# Minibinder design against a bacterial phosphoesterase

Target phosphoesterase: MSTRPFIGVVSDTHGYYDDALDELFAGAVRIVHAGDVGGLWVVSRLRELAPVTAVAGNVDLQDETLGLPWEAEARVGGRRVLVCHIGKSLMGRHDPVAEGYDLVVSGHSHKARVEWRDGTLFLNPGAAGRGRFGLPRTAALVELTDDGLEPRLVSLE

Starting binder: MSEEELLEEFLEARRKELEEEGLDEETIEEALEIIEKYGHIKDDMEAIRAVQREPGIYSREVRYLALEGMSYYSALRELLEEEEEEEENQ

This is the structural model for those sequences.
Amino acid sequence: MSTRPFIGVVSDTHGYYDDALDELFAGAVRIVHAGDVGGLWVVSRLRELAPVTAVAGNVDLQDETLGLPWEAEARVGGRRVLVCHIGKSLMGRHDPVAEGYDLVVSGHSHKARVEWRDGTLFLNPGAAGRGRFGLPRTAALVELTDDGLEPRLVSLE
Amino acid sequence: MSEEELLEEFLEARRKELEEEGLDEETIEEALEIIEKYGHIKDDMEAIRAVQREPGIYSREVRYLALEGMSYYSALRELLEEEEEEEENQ
């Protein structure tokens, strides 16, 4: 019996790779990194686990060698996924519900959030960096089921 | 607490964090200068663009640290503003 396919979701690593992600994302069909990656080695480590869709965050724009797009789109198991580091910026360019996206991922705020708007899941996985200023550390999993997407926030404490 | 007081407290905390990471004094002071200059900008894209337009005398590392600090400051400010609104509405 196979486990349900899932998307691993992480953001705001800021150059730090938490080794807990190795076990958390094991078996993921895709990993989404919503920006503020902080260095190519973070993406490289994630790619050892699964194909990676990553976008640039605000700190990444200062390092042109990263080559990350500001916005990315992926199709995973027939589901349309839209990613941008700053959710307000994305919403200024898109109407994801009307455009038929199944999953919208953002970061930046370091605040984990799960919100449904009609049939579209809006997800911020929180921040997976070293943990600063009392802000919590989290990542997320999004299972692909016959009935839809099932998100789960996971503490990295 | 005023926004000015919050930013001052944040800058003090950020300085200590960067000192603990072993960064040199000039790099720290330059990064904090940028945060102090632009940290009051509430529109995330406007703030990022303001830092990106800084004169080229700041290193890539300084700009990275400033933008990272501004991201933390923005997150902290939003958390505290939400807590204050909830308390006032009780």
């Amino acid at each position: 019996m196979s486990t349900r396919p899932f998307i691993g979701v992480v953001s705001d690593t800021h150059g730090y790779y938490d080794d807990a992600l190795d076990e958390l994302f094991a078996g993921a069909v895709r990993i989404v990194h919503a920006g503020d990656v902080g260095g190519l080695w973070v993406v490289s480590r994630l790619r050892e686990l699964a194909p990676v869709t990553a976008v640039a965050g605000n700190v990444d724009l200062q390092d042109e060698t990263l080559g990350l797009p500001w916005e990315a789109e992926a199709r995973v198991g027939g589901r349309r996924v839209l990613v941008c580091h700053i959710g307000k910026s994305l919403m200024g360019r898109h109407d994801p519900v009307a455009e038929g996206y199944d999953l919208v991922v953002s970061g930046h705020s370091h605040k984990a959030r799960v919100e449904w708007r009609d049939g579209t899941l809006f997800l911020n996985p929180g921040a997976a960096g070293r943990g600063r200023f009392g802000l919590p550390r989290t990542a997320a999993l999004v299972e692909l089921t016959d009935d839809g997407l099932e998100p789960r926030l996971v503490s990295l404490e | 607490m005023s926004e000015e007081e919050l930013l001052e407290e944040f800058l003090e905390a950020r300085r200590k964090e960067l000192e603990e990471e072993g960064l040199d004094e000039e790099t720290i002071e330059e990064a904090l200068e940028i945060i102090e200059k632009y940290g009051h900008i509430k529109d995330d894209m406007e703030a990022i663009r303001a830092v990106q337009r800084e004169p080229g005398i700041y290193s890539r590392e300084v700009r990275y640290l400033a933008l990272e600090g501004m991201s933390y400051y923005s997150a902290l400010r939003e958390l505290l503003e939400e807590e204050e609104e909830e308390e006032e509405n009780q």

All structures and binding outcomes here were predicted computationally, and none was measured in an assay.

## The target's His110 and Phe133 loops

The first variant, Y72V in binder helix 4, ranked lower than the starting design. Tyr72 had rested against the target's His110, Arg132 and Phe133, and with valine no reliable bound arrangement emerged. A short, branched side chain probably could not span the two loops as the aromatic ring had.

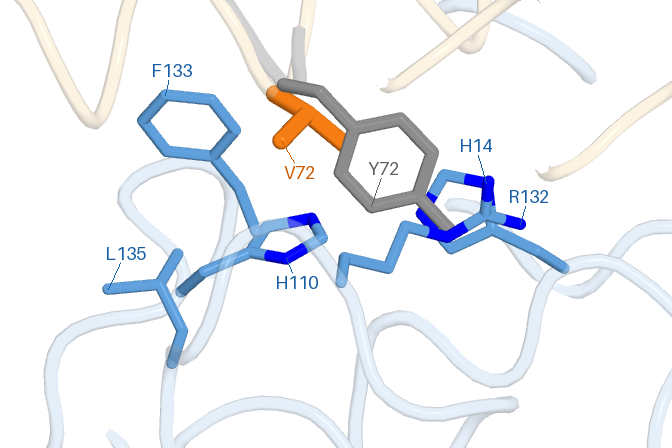
Y72V, with the old side chain in gray, the new one in orange, and target residues including His110, Arg132 and Phe133 in blue. The close-ups each come from a single predicted structure, whose polar contacts are dashed; a bond that most other predictions lack is treated as absent in the text.

A13I, in helix 1, left predicted affinity about the same and was not kept. Alanine and isoleucine both touched only the target's Phe133, so the extra bulk found no new partner.

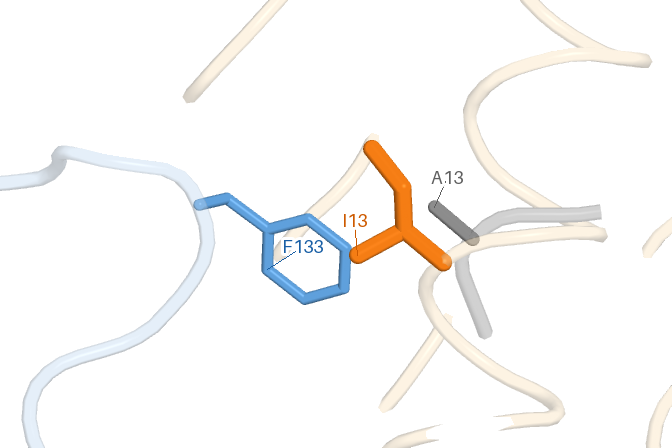
A13I beside the target's Phe133.

A75I, in helix 4, scored above the starting design and became the best design so far. Isoleucine kept alanine's contacts with the target's His110 and Leu135 and also reached Ser109, probably filling spare room between the loops. Binder Tyr72 gained contact with Leu135, and binder Leu76 met Phe133 while Ala13 lost touch with it.

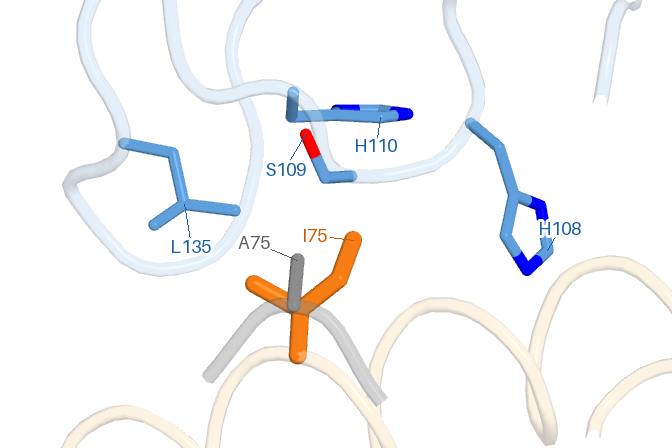
A75I among the target's His108, Ser109, His110 and Leu135.

## Along binder helix 4

With L67M added, the modelled interaction got stronger, and this swap was carried forward alongside A75I. Leu67 had made a backbone hydrogen bond to the target's Asn58, whereas methionine lay against both Asn58 and Val59. Its flexible, unbranched chain may have fitted that surface better, outweighing some contacts lost at the target's Phe133 and Leu135.

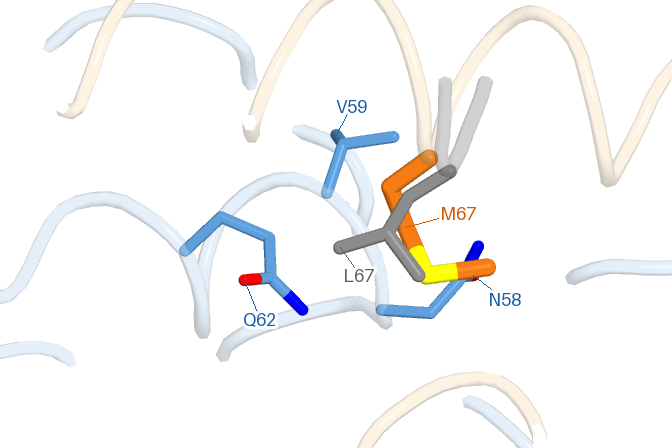
L67M with the target's Asn58, Val59 and Gln62.

I75F ranked far lower than the best design so far. Phenylalanine kept isoleucine's partners and added the target's Lys111, but binder Arg60 and Glu68 lost close contacts with target Asp63 and Val59, respectively. The site seemed to have room for more than alanine, though perhaps not for a rigid ring without shifting the helix.

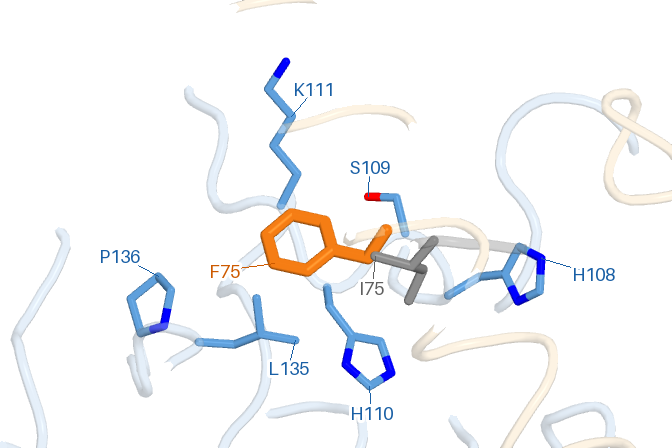
I75F with target residues including Ser109, His110, Lys111 and Leu135.

Predicted affinity decreased sharply with E83L, near the end of helix 4. Neither side chain held a lasting contact with the target, so local contacts did not explain the drop. Elsewhere, binder Asp44 lost its hydrogen bond and packing with the target's His108, while binder Tyr64 gained a hydrogen bond to the backbone of target His14.

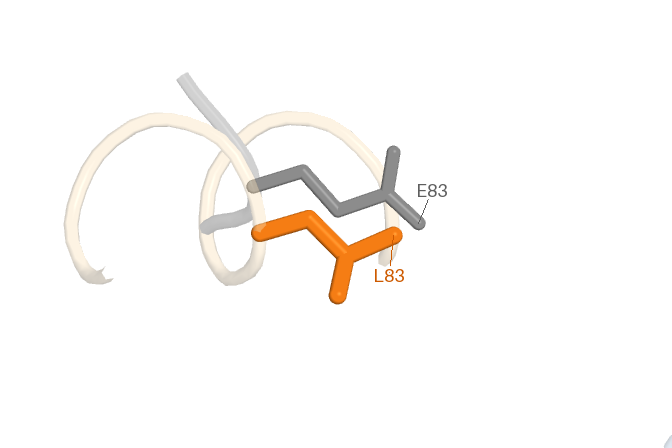
E83L, with no target residue near enough to be drawn.

The E68S variant was predicted to bind far worse. Glu68 had hydrogen-bonded to the target's His14 and leaned against both His14 and Val59. With the much shorter serine, the binder could not be placed reliably, suggesting that glutamate helped to anchor the helix.

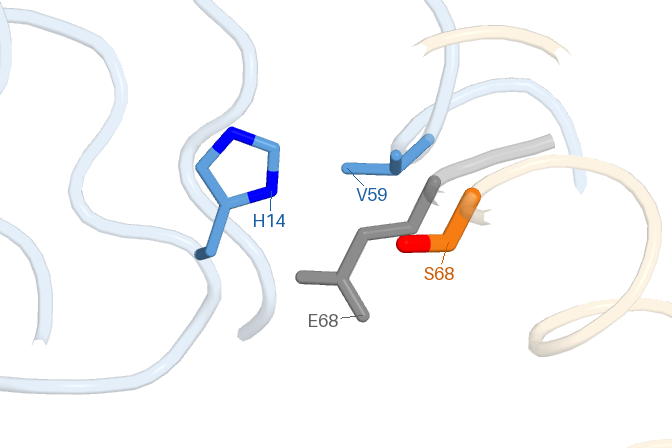
E68S near the target's His14 and Val59.

L79F scored far below the best design so far. Leucine had only grazed the target's Leu135, and phenylalanine made fuller contact, with binder Tyr72 joining in. However, binder Met45 left the target's Trp70, and binder Ser71 lost its hydrogen bond to target Asn58. The local gain may have come at the cost of how the whole binder sat.

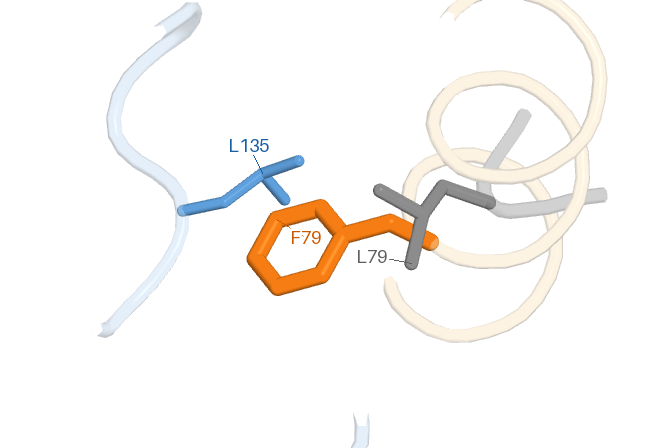
L79F next to the target's Leu135.

## Binder helix 3

M45L made the modelled interaction much weaker. Met45 had touched the target's Trp70, whereas leucine met Ile86 and His108, and neighbouring binder Asp44 lost its packing against His108. Binder Glu68 also parted from target Val59, and Ser71 lost its hydrogen bond to target Asn58. Although similarly hydrophobic, branched leucine may have lacked methionine's reach.

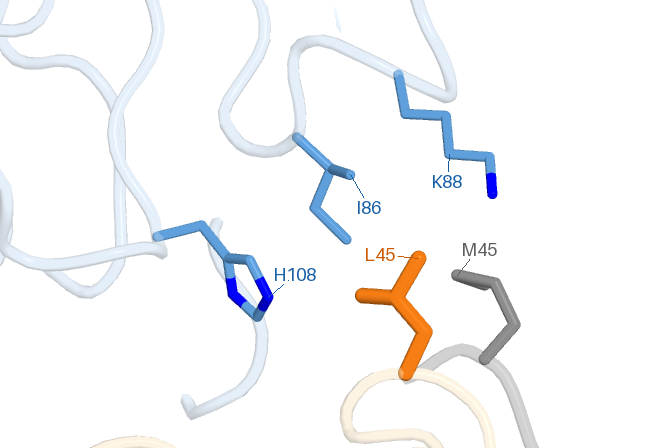
M45L, with the old binder overlaid on the new pose, near the target's Ile86, Lys88 and His108.

## Around the target's His14, Val59 and Gln62

E68N, in helix 4, ranked far lower than the best design so far. The model gave no dependable complex in which to trace new contacts. Asparagine can form hydrogen bonds, but it is neutral and shorter than glutamate, and probably could not bridge the target's His14 and Val59.

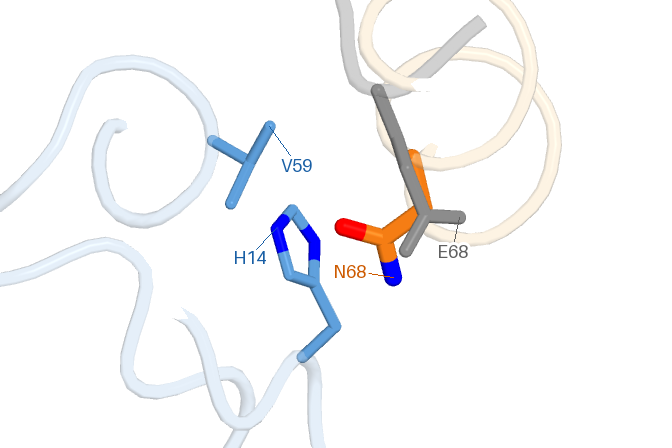
E68N with the target's His14 and Val59.

R63A, in the same helix, scored about level and was not adopted. Alanine still touched the target's Gln62, as arginine had, and some binder contacts with target Phe133 and Leu135 returned. Arginine's length and charge appeared to be dispensable here.

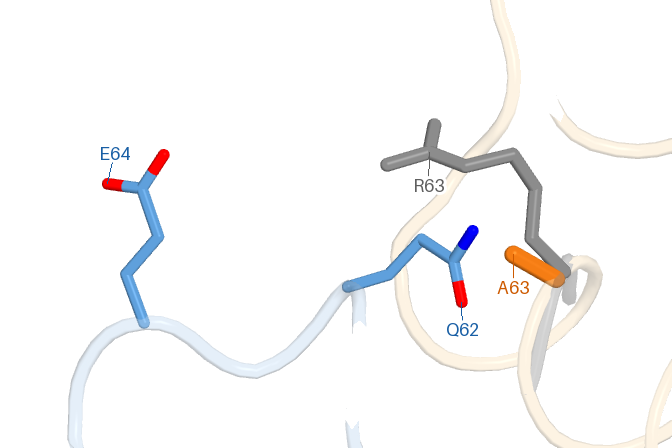
R63A beside the target's Gln62 and Glu64.

E68V decreased predicted affinity, though less steeply than the serine and asparagine swaps. Valine kept the contact with the target's Val59 but lost His14, having no side-chain group for a hydrogen bond. The surviving nonpolar contact may have softened the loss. Farther off, binder Glu21 lost its salt bridge to target Arg132, while binder Leu76 and Leu79 settled against target Phe133 and Leu135, respectively.

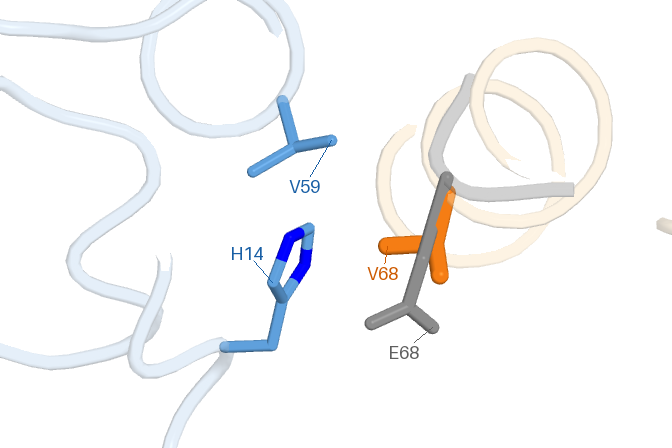
E68V facing the target's His14 and Val59.

## The target's Arg132 and Glu64

E17Q, in helix 1, was predicted to bind worse. Glutamine stayed against the target's Arg132 and also touched Phe133, but its neutral amide could not keep glutamate's salt bridge to Arg132. The missing charge was a likely cause, although other contacts shifted too: binder Asp44 lost target His108, and binder Met45 lost target Trp70.

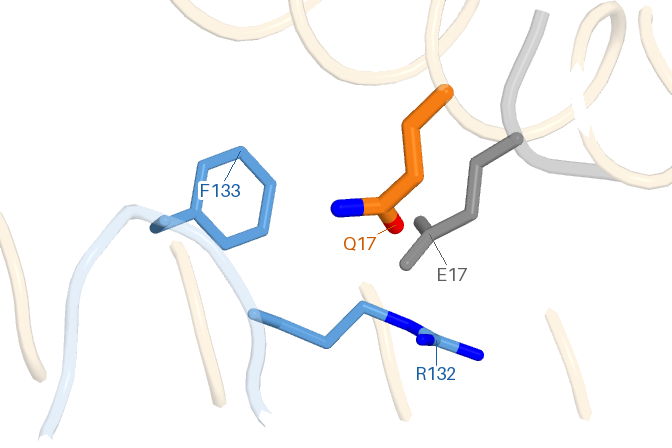
E17Q with the target's Arg132 and Phe133.

P55K, in the binder loop before helix 4, increased predicted affinity and joined A75I and L67M in the best design so far. Proline had made no persistent contact, whereas lysine formed a salt bridge with the target's Glu64. That charge pair plausibly drove the gain, perhaps helped by renewed contacts of binder Glu17 and Leu76 with target Phe133, and of Tyr72 with target Leu135.

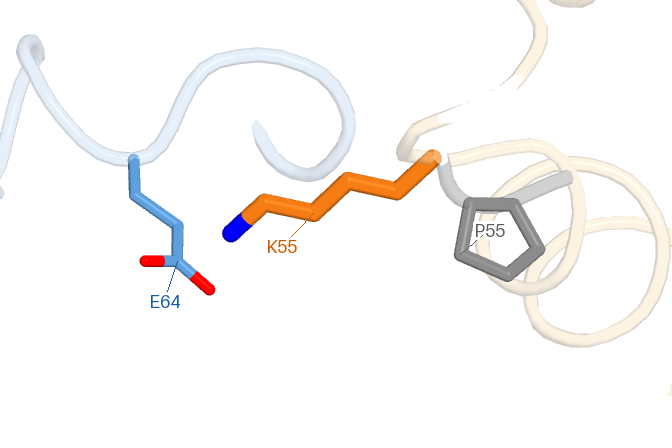
P55K near the target's Glu64.

## Helix 4 opposite the target's His14

Made on this new background, E68K scored far below the best design so far. No trustworthy bound structure was obtained. Lysine reversed the charge and lengthened the side chain facing the target's His14 and Val59, and either change could have upset the fit.

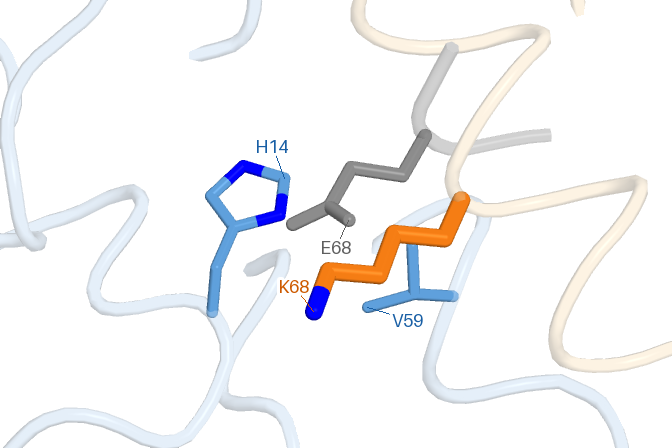
E68K beside the target's His14 and Val59.

E68S, repeated with Lys55 now in the binder, again ranked far lower. This time serine was modelled hydrogen-bonding to the target's His14, but without glutamate's packing against His14 and Val59. Binder Tyr72 and Ile75 lost target Leu135, Tyr72 met His14, and binder Arg14 came close to the like-charged target Arg132. A hydrogen bond alone apparently could not replace glutamate's reach and charge.

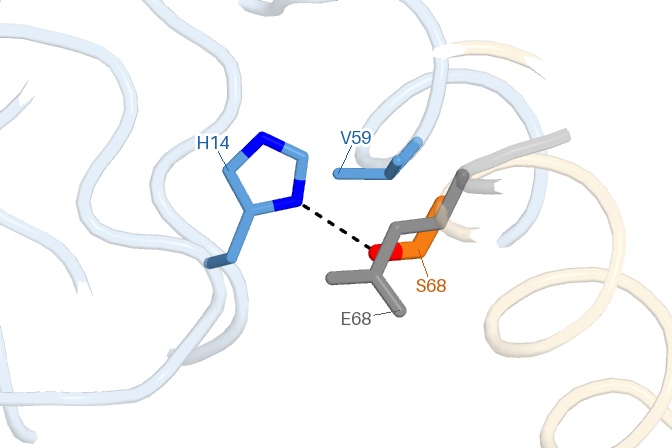
E68S in the Lys55-containing binder, with the target's His14 and Val59.

## The whole interface

The best design overall combined P55K, L67M and A75I. It ranked far higher than the starting design, and its interface was predicted with confidence.

Final binder: MSEEELLEEFLEARRKELEEEGLDEETIEEALEIIEKYGHIKDDMEAIRAVQREKGIYSREVRYLAMEGMSYYSILRELLEEEEEEEENQ

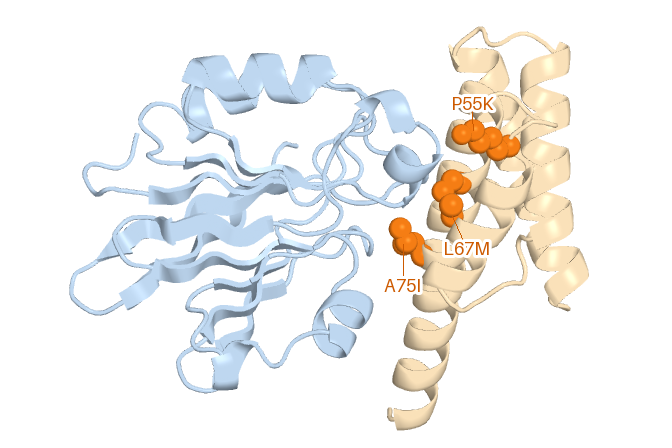
The final complex, with the target in pale blue, the binder in pale orange, and side chains that differ from the start as orange spheres.

The predictions favored a binder whose helix 4 carried most of the interface. Glutamate at position 68, against the target's His14 and Val59, outranked every replacement tried. Tyrosine was preferred to valine at 72, across the target's His110 and Phe133 loops. Position 75 favored a medium-sized aliphatic side chain, with isoleucine above both alanine and phenylalanine. Flexible methionine was preferred to leucine at 67, beside target Asn58 and Val59, and at 45 in helix 3, beside target Trp70.

Around this core, the predictions favored complementary charges: an acid at binder position 17 for the target's Arg132, and lysine at 55 for its Glu64. Binder Glu21, Arg60 and Glu82 also formed salt bridges, with target Arg132, Asp63 and Lys111 respectively, but were never varied. Binder positions 13 and 63 tolerated the size changes tried.

The swaps to avoid, by these predictions, were those that replaced Glu68, shrank Tyr72, neutralized Glu17, or put phenylalanine at 75 or 79 or leucine at 45. Glu83 was also best retained, even though it had no steady partner on the target.